Researcher: The target is the chemotaxis protein CheY from Listeria monocytogenes: MLKLLIVDDAMFMRTMIKNIVKDSDFEVVAEAENGLEAVKKYDEVKPDIVTLDITMPEMDGLEALAQIMAKDPSAKVIMCSAMGQQGMVVDAIKKGAKDFIVKPFQADRVLEALEKAAK

The starting design is a 92-residue minibinder: MSKKELRKQAKIFLRFALGWELFMLPPEEKEKVRKMAKKLKDKEYRKKFVKAQEKFRKKMYGIEDEPFKKMLKELIEMPAEEIKEVVEEVLQ

Predicted structure:
């Protein structure tokens, strides 16, 4: 089982991802509601992969990505974006994100992104 | 979950549900969403909105957990002024 950390301030989005991955090779080992919590939980649980929302309160998603990558350049982070956030997605990839998934999620797209990034 | 946390989550959910539809829809459909959103200060209209959202999220994503149901109940019961504030923020 690969360890997944889910970061999103919306509880229903975290539940959506948990339901998508329930029968997969990924186990949700922690959840975070903001960027500060995400950085702390990354260190605590040492996940194999992170799904990280961009649309948390101002700059938290992109800042959390930067902090995680600074501490662990091998970190595997998939950004979660809403439509219309294409400039932020480009910035996230430049900062080291492995991929992105677009809300509302399609289960097969989420699983494909997770499997690809975990390789 | 505290009532304060349920209300926070209800506002986040409402911003998402309205904002996403406004972004994705063609202009004539966006006006329908704006008109519907303005009616959400009415508690009876919120009940209809919540019922539709609960059915959709269960069907599409299997979301039917107790925290989600409690959040939707809070969305119905929270003060109309707080609904108005979220709606105004989304509608700009």
């Amino acid at each position: 089982m690969l360890k997944l950390l889910i970061v999103d301030d919306a509880m229903f989005m975290r539940t959506m991802i948990k339901n998508i991955v329930k029968d997969s090779d990924f186990e949700v080992v922690a959840e975070a509601e903001n960027g500060l919590e995400a950085v702390k939980k990354y260190d605590e649980v040492k996940p194999d992969i992170v799904t990280l929302d961009i649309t948390m309160p101002e700059m938290d998603g992109l800042e959390a990505l930067a902090q995680i990558m600074a501490k662990d350049p091998s970190a595997k982070v998939i950004m979660c974006s809403a439509m219309g956030q294409q400039g932020m997605v480009v910035d996230a990839i430049k900062k080291g994100a492995k991929d992105f998934i677009v809300k509302p999620f399609q289960a097969d797209r989420v699983l494909e992104a997770l499997e690809k990034a975990a390789k | 979950m505290s009532k304060k946390e349920l209300r926070k989550q209800a506002k986040i959910f409402l911003r998402f549900a309205l904002g996403w539809e406004l972004f994705m829809l063609p202009p004539e459909e966006k006006e329908k969403v704006r008109k519907m959103a303005k009616k959400l200060k009415d508690k009876e209209y919120r009940k209809k909105f919540v019922k539709a959202q609960e059915k959709f999220r269960k069907k599409m994503y299997g979301i039917e957990d107790e925290p989600f149901k409690k959040m939707l109940k809070e969305l119905i019961e929270m003060p109309a002024e707080e609904i108005k504030e979220v709606v105004e923020e989304v509608l700009q």

Where does it sit?

Modeller: Its first helix lies across target Asp9 to Met13 and reaches target Met83, Lys103 and Pro104. A second binder stretch, Tyr61 to Met71, meets target Met11, Phe12, Thr15, Met16, Asn19 and Phe105. All structures and effects on binding here are computed, not measured. Each design is compared with the parent sequence, the best one up to that point.

Researcher: What does Trp20Glu/Phe23Gln do to the binder?

Modeller: It is predicted to bind better and becomes the parent sequence. Trp20 rested on target Pro104, whereas Glu20 only grazes that area, and Gln23 takes over the contact with target Met83. Large aromatic rings seem unnecessary at this edge, though the contacts don't clearly explain the gain.

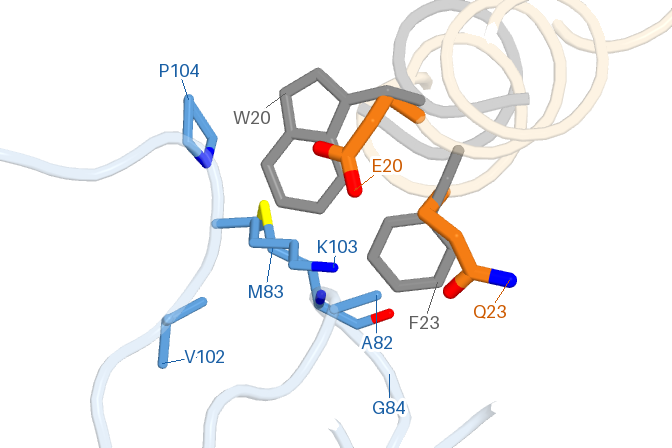
Trp20Glu/Phe23Gln near target Met83, Lys103 and Pro104, with old side chains gray, new ones orange and target residues blue. Dashes in these pictures mark polar contacts in a single prediction; a bond that most other predictions lack is treated as absent in the text.

Researcher: And Lys8Arg/Gln23Ile?

Modeller: That scores below the parent sequence. Arg8 keeps lysine's salt bridge to target Glu33, and Ile23 still touches target Met83. Elsewhere, binder Ile12 and Met71 come off target Phe12, which may matter, although backbone hydrogen bonds to target Asn19 return.

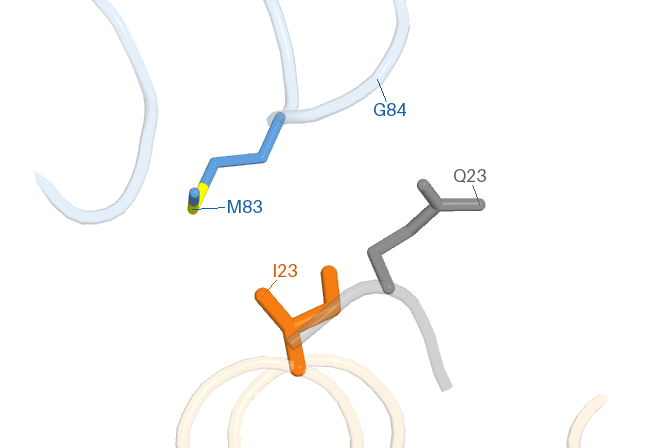
Gln23Ile beside target Met83 and Gly84.

Researcher: How about Ile12Leu/Phe16Tyr/Gln23Ile?

Modeller: Predicted binding is about the same, so the parent sequence stays. All three first-helix positions keep some partners: Leu12 holds target Asp9 and Ala10 but leaves Phe12, Tyr16 holds target Phe12 and Met13 but leaves Lys103, and Ile23 lies against target Met83.

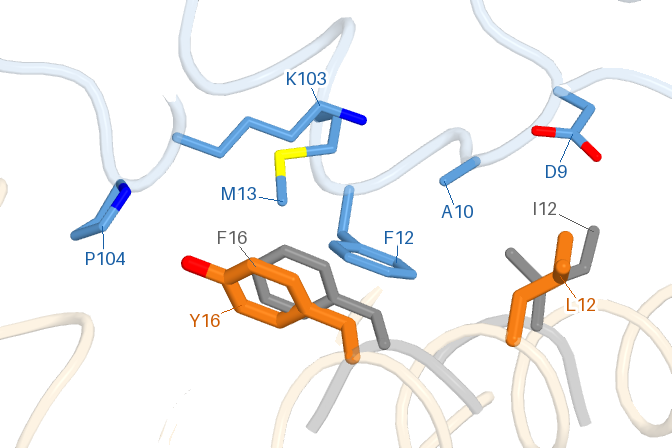
Ile12Leu/Phe16Tyr with target Asp9, Ala10, Phe12, Met13 and Lys103.

Researcher: What about Lys8Arg/Ile12Leu/Phe16Tyr/Lys38Arg?

Modeller: This design scores above the parent sequence, and all four changes carry forward. Position 8 moves its salt bridge from target Glu33 to Asp9, which binder Leu12 also touches. Tyr16 keeps the old ring's contacts and adds target Pro104. Arg38, in the second helix, has no lasting target contact. Three of these changes appeared earlier without benefit, so the combination may be what counts.

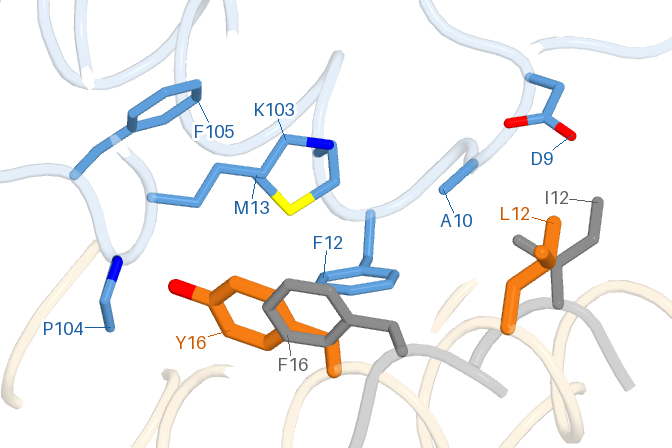
Ile12Leu/Phe16Tyr with target Asp9, Phe12, Met13, Lys103 and Pro104.

Researcher: What comes of Glu20Thr/Lys32Glu?

Modeller: It scores about level and isn't kept. Thr20 exchanges glutamate's contacts with target Ala82 and Lys103 for Pro104, while binder Tyr16 and Glu21 lose that proline. Position 32 stays off the interface. The gains and losses may simply cancel.

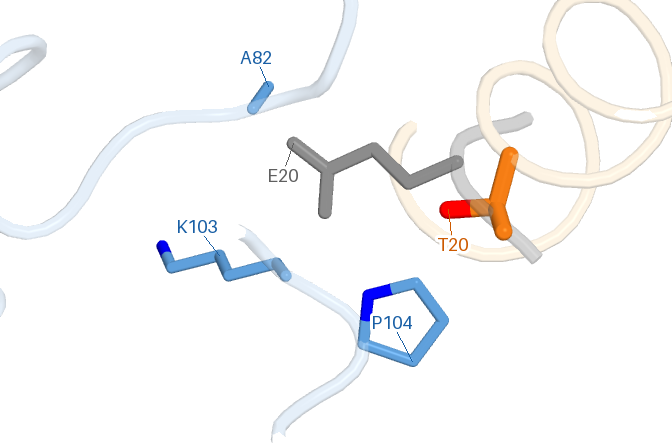
Glu20Thr beside target Ala82, Lys103 and Pro104.

Researcher: And Gly19Thr/Leu25Gly?

Modeller: The pair is predicted to bind worse. Neither position steadily touches the target before or after, so the effect is probably indirect, perhaps from glycine loosening the loop after the first helix. Binder Arg8 switches from target Asp9 to Glu33, and binder Tyr16 loses target Lys103.

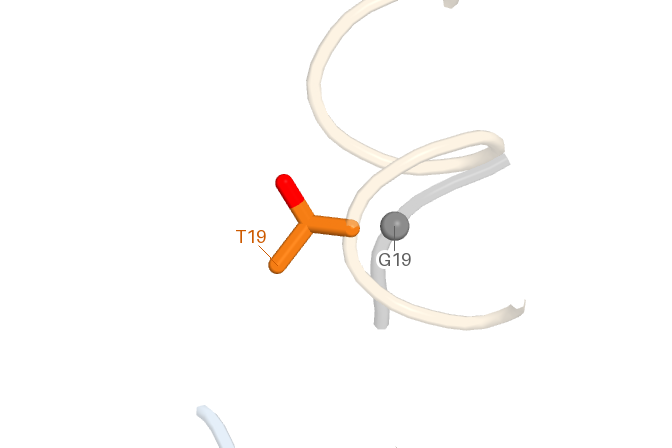
Gly19Thr, with no target residue near enough to show.

Researcher: How does Gly19Thr/Gln23Ile/Arg57Met fare?

Modeller: It scores above the parent sequence and replaces it. Gln23 had drifted from target Met83, and Ile23 restores that contact with a nonpolar side chain suited to methionine. In the third helix, Met57 brushes target Phe12 and Met16, where arginine had no steady contact. Thr19 stays clear of the target. No single change can take the credit.

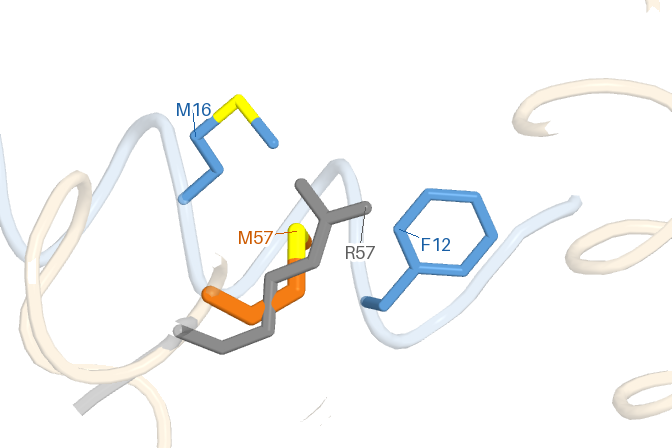
Arg57Met near target Phe12 and Met16.

Researcher: What happens with Met1Ala/Gln9His?

Modeller: It scores far below the parent sequence, and the binder can't be placed reliably. Met1 lay against target Met11, while Gln9 hydrogen-bonded to the backbone of target Asp9 and Met11. A histidine ring may be unable to reproduce the bonding of glutamine's flexible amide, though shortening Met1 could contribute.

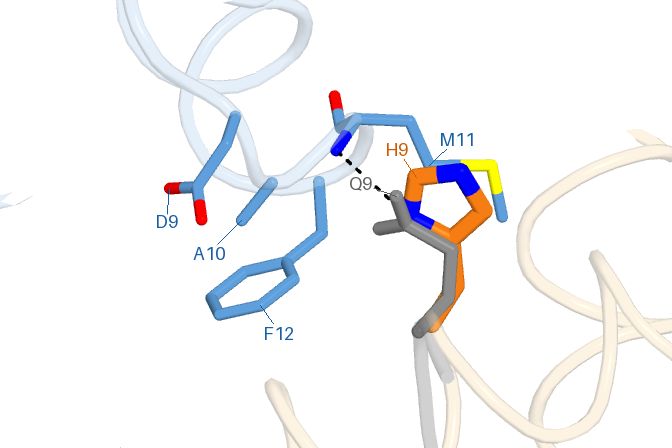
Gln9His with target Asp9, Ala10, Met11 and Phe12.

Researcher: And Met1Tyr/Arg8His?

Modeller: That is predicted to bind worse. Tyr1 still covers target Met11, but His8 loses the salt bridge to target Asp9. Histidine is shorter than arginine and mostly uncharged, so the missing charge pair is a plausible cause.

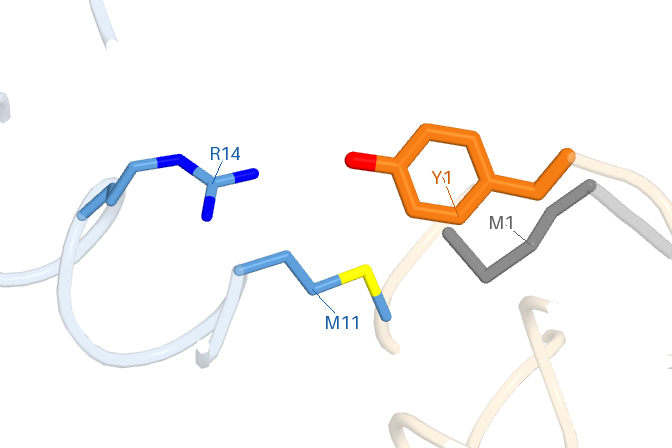
Met1Tyr beside target Met11 and Arg14.

Researcher: What does Leu12Lys/Ile23Glu do?

Modeller: It scores below the parent sequence. Lys12 keeps leucine's contacts with target Asp9 and Ala10 and even adds a salt bridge to that aspartate. Glu23 still meets target Met83, but placing a charge against this nonpolar side chain may cost more than the bridge provides.

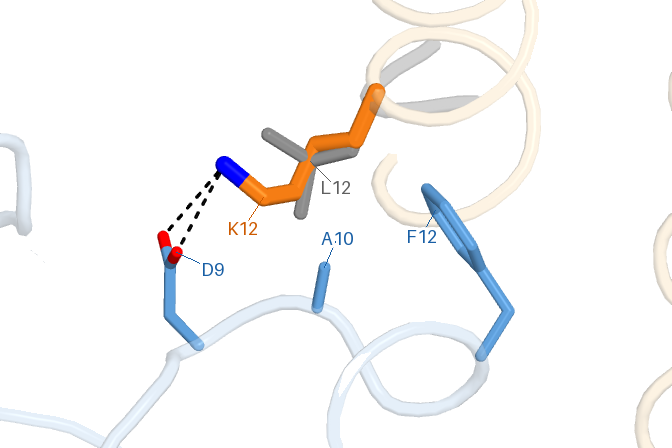
Leu12Lys with target Asp9, Ala10 and Phe12.

Researcher: How about Leu12His/Phe13Leu/Tyr61Leu?

Modeller: This design is predicted to bind far worse. His12 gains a hydrogen bond to target Asp9, but Leu13 offers target Phe12 no aromatic partner, and Leu61 loses tyrosine's hydrogen bond to the backbone of target Phe105. Binder Ile63 and Phe68 also separate from target Met16 and Phe12 respectively, suggesting that the second stretch loosens.

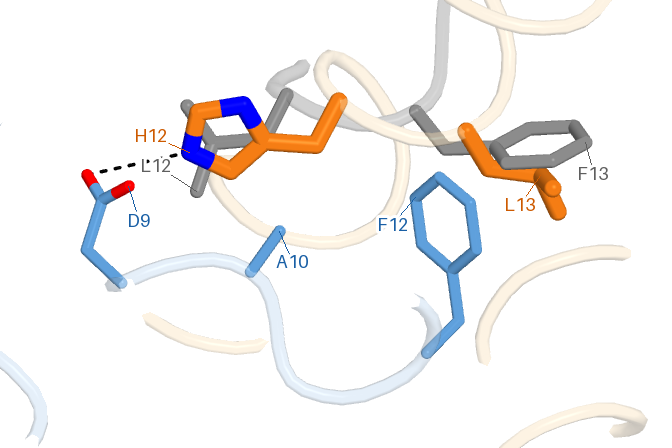
Leu12His/Phe13Leu beside target Asp9, Ala10 and Phe12.

Researcher: And Glu20Thr/Glu21Met?

Modeller: The pair is predicted to bind better, giving a new parent sequence. The contacts don't show why: Thr20 touches target Pro104 as Glu20 did, and position 21 has no steady partner either way. Removing two negative charges near a largely nonpolar patch might help, but Glu20Thr brought no gain in its earlier pairing.

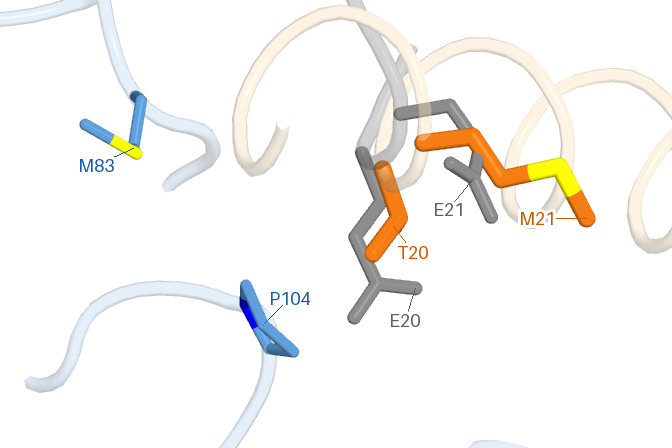
Glu20Thr/Glu21Met near target Met83 and Pro104.

Researcher: What comes of Gln9Glu/Tyr61Phe/Pro67Leu?

Modeller: It scores far below the parent sequence. Glu9 keeps the hydrogen bond to the backbone of target Met11 but loses the one to Asp9, consistent with glutamate lacking an amide donor. Phe61 still rests on target Met16 but has no hydroxyl for the backbone of target Phe105. Leu67 stays on target Met11, while binder Met1 and Met71 leave it. Similar shapes apparently don't make up for lost hydrogen bonds.

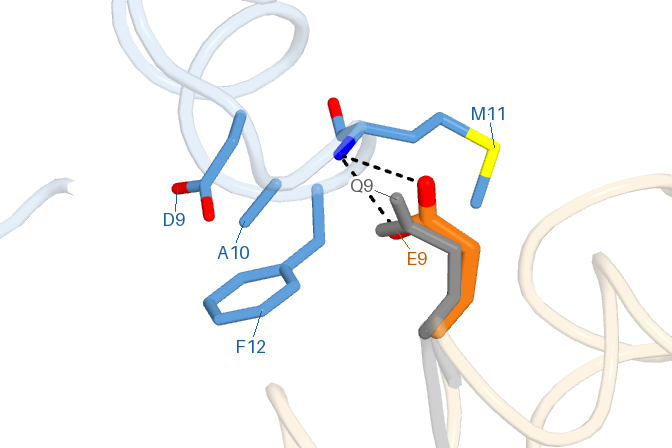
Gln9Glu with target Asp9, Ala10, Met11 and Phe12.

Researcher: What about Leu12Lys/Lys55Glu/Lys70Glu/Ile83Val?

Modeller: Predicted binding is essentially unchanged, and the parent sequence stands. Lys12 again adds a salt bridge to target Asp9, while the other three positions stay off the interface. Lysine therefore seems tolerated here, which hints that Ile23Glu caused the earlier drop.

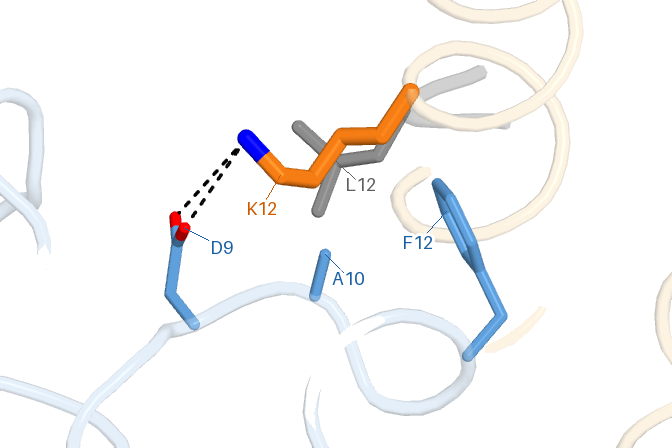
Leu12Lys beside target Asp9, Ala10 and Phe12.

Researcher: How does Glu5Arg/Arg8Val/Gln9Phe fare?

Modeller: It is predicted to bind far worse. Glu5 sat near the like charge of target Glu33, but any relief is obscured because the binder shifts to another pose, with Phe9 against target Val90, Ile93 and Lys94. Val8 cannot form the salt bridge, nor Phe9 glutamine's hydrogen bonds, so the first helix probably loses its anchor.

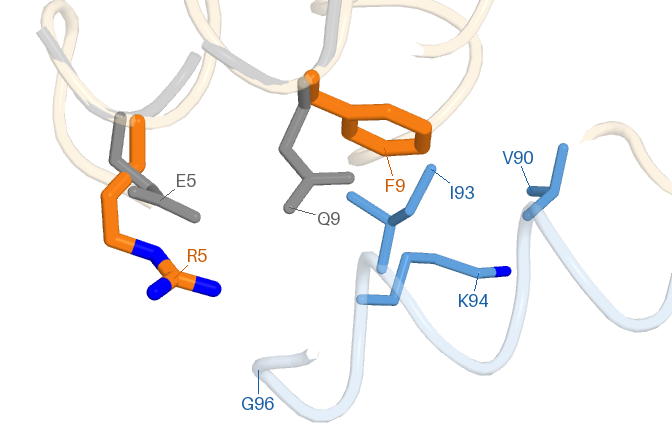
Glu5Arg/Gln9Phe near target Val90, Ile93 and Lys94, with the old binder overlaid on the new pose.

Researcher: And Arg8His/Tyr16Val/Phe68Tyr?

Modeller: That scores far below the parent sequence, with no dependable bound arrangement. Arg8 paired with target Asp9, Tyr16 covered target Phe12 and Met13, and Phe68 also met target Phe12. Losing a charge and a central ring while adding a hydroxyl may disturb both polar and nonpolar contacts, but the effects can't be separated.

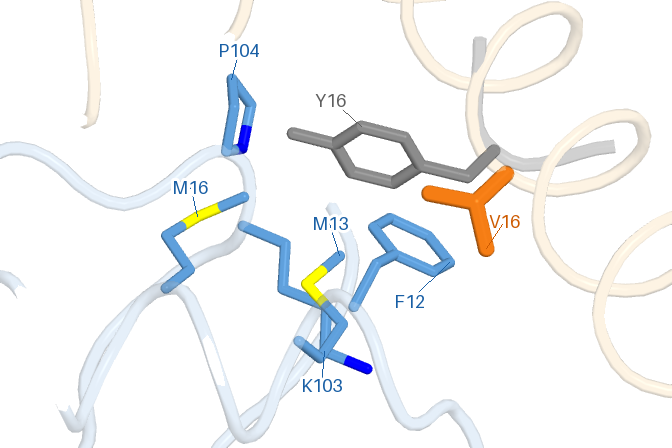
Tyr16Val with target Phe12, Met13, Met16, Lys103 and Pro104.

Researcher: What does Tyr16Leu/Tyr61Ser do?

Modeller: It is predicted to bind far worse, and its position on the target is uncertain. Leucine is nonpolar but lacks the flat face that Tyr16 presented to target Phe12 and Met13. Serine keeps a hydroxyl, yet is probably too short to cover target Met16 or reach the backbone of target Phe105.

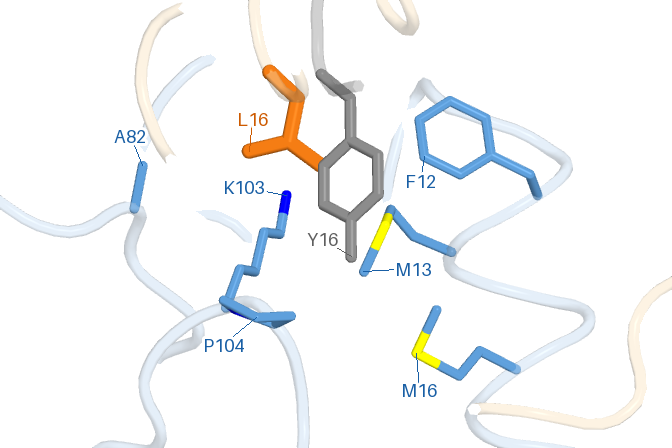
Tyr16Leu near target Phe12, Met13, Met16 and Pro104.

Researcher: How about Phe13Val/Tyr16Ile?

Modeller: This design scores far below the parent sequence. Both original rings lay against target Phe12. Without them the binder settles differently, with Ile16 on target Gln86, Val89 and Phe100, and Val13 just skimming target Ile93. These smaller, beta-branched residues probably fill the original site poorly, and they are also less suited to a helix.

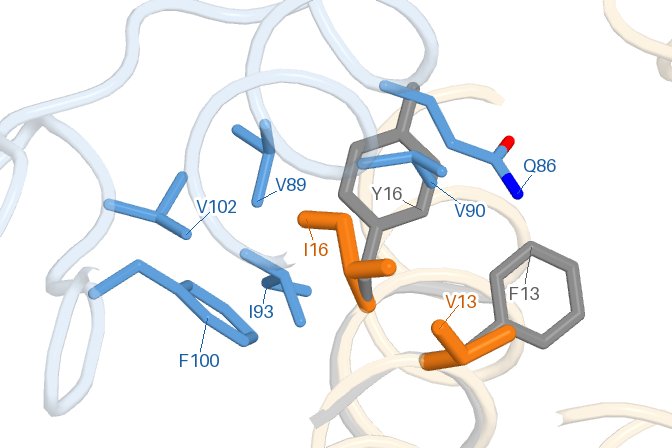
Phe13Val/Tyr16Ile near target Gln86, Val89, Ile93 and Phe100, with the old binder overlaid on the new pose.

Researcher: Which design is best overall?

Modeller: The one carrying Lys8Arg/Ile12Leu/Phe16Tyr/Gly19Thr/Trp20Thr/Glu21Met/Phe23Ile/Lys38Arg/Arg57Met relative to the start. It is predicted to bind far better than the starting design, with a confidently modelled interface: MSKKELRRQAKLFLRYALTTMLIMLPPEEKEKVRKMARKLKDKEYRKKFVKAQEKFMKKMYGIEDEPFKKMLKELIEMPAEEIKEVVEEVLQ

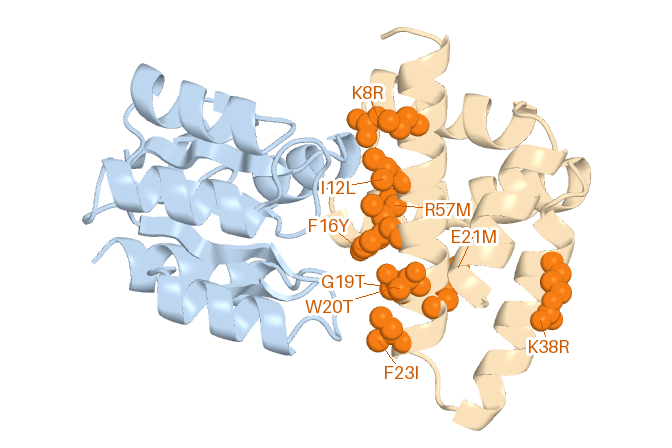
The whole final complex, with the target pale blue, the binder pale orange and side chains that differ from the start as orange spheres.

Researcher: So what does this target want from a binder?

Modeller: The predictions favor an aromatic core flanked by hydrogen bonds to the target's backbone. Binder Phe13, Tyr16 and Phe68 gather around target Phe12, with phenylalanine also tolerated at binder position 16. Binder Gln9 supplies an amide for the backbone of target Asp9 and Met11. Binder Tyr61 supplies a ring for target Met16 and a hydroxyl for target Phe105.

Around that core, they favor binder Arg8 and Leu12 at target Asp9, and nonpolar cover for target Met11 from binder Met1, Pro67 and Met71. At the edge, modest side chains suffice: binder Thr20 at target Pro104, and binder Ile23 at target Met83.

They argue against replacing binder Gln9 or Tyr61, or removing the rings at 13 and 16. Every design doing so is predicted to bind far worse, although each carries more than one change. More tentatively, they disfavor losing the positive charge at binder position 8 or placing an acid against target Met83.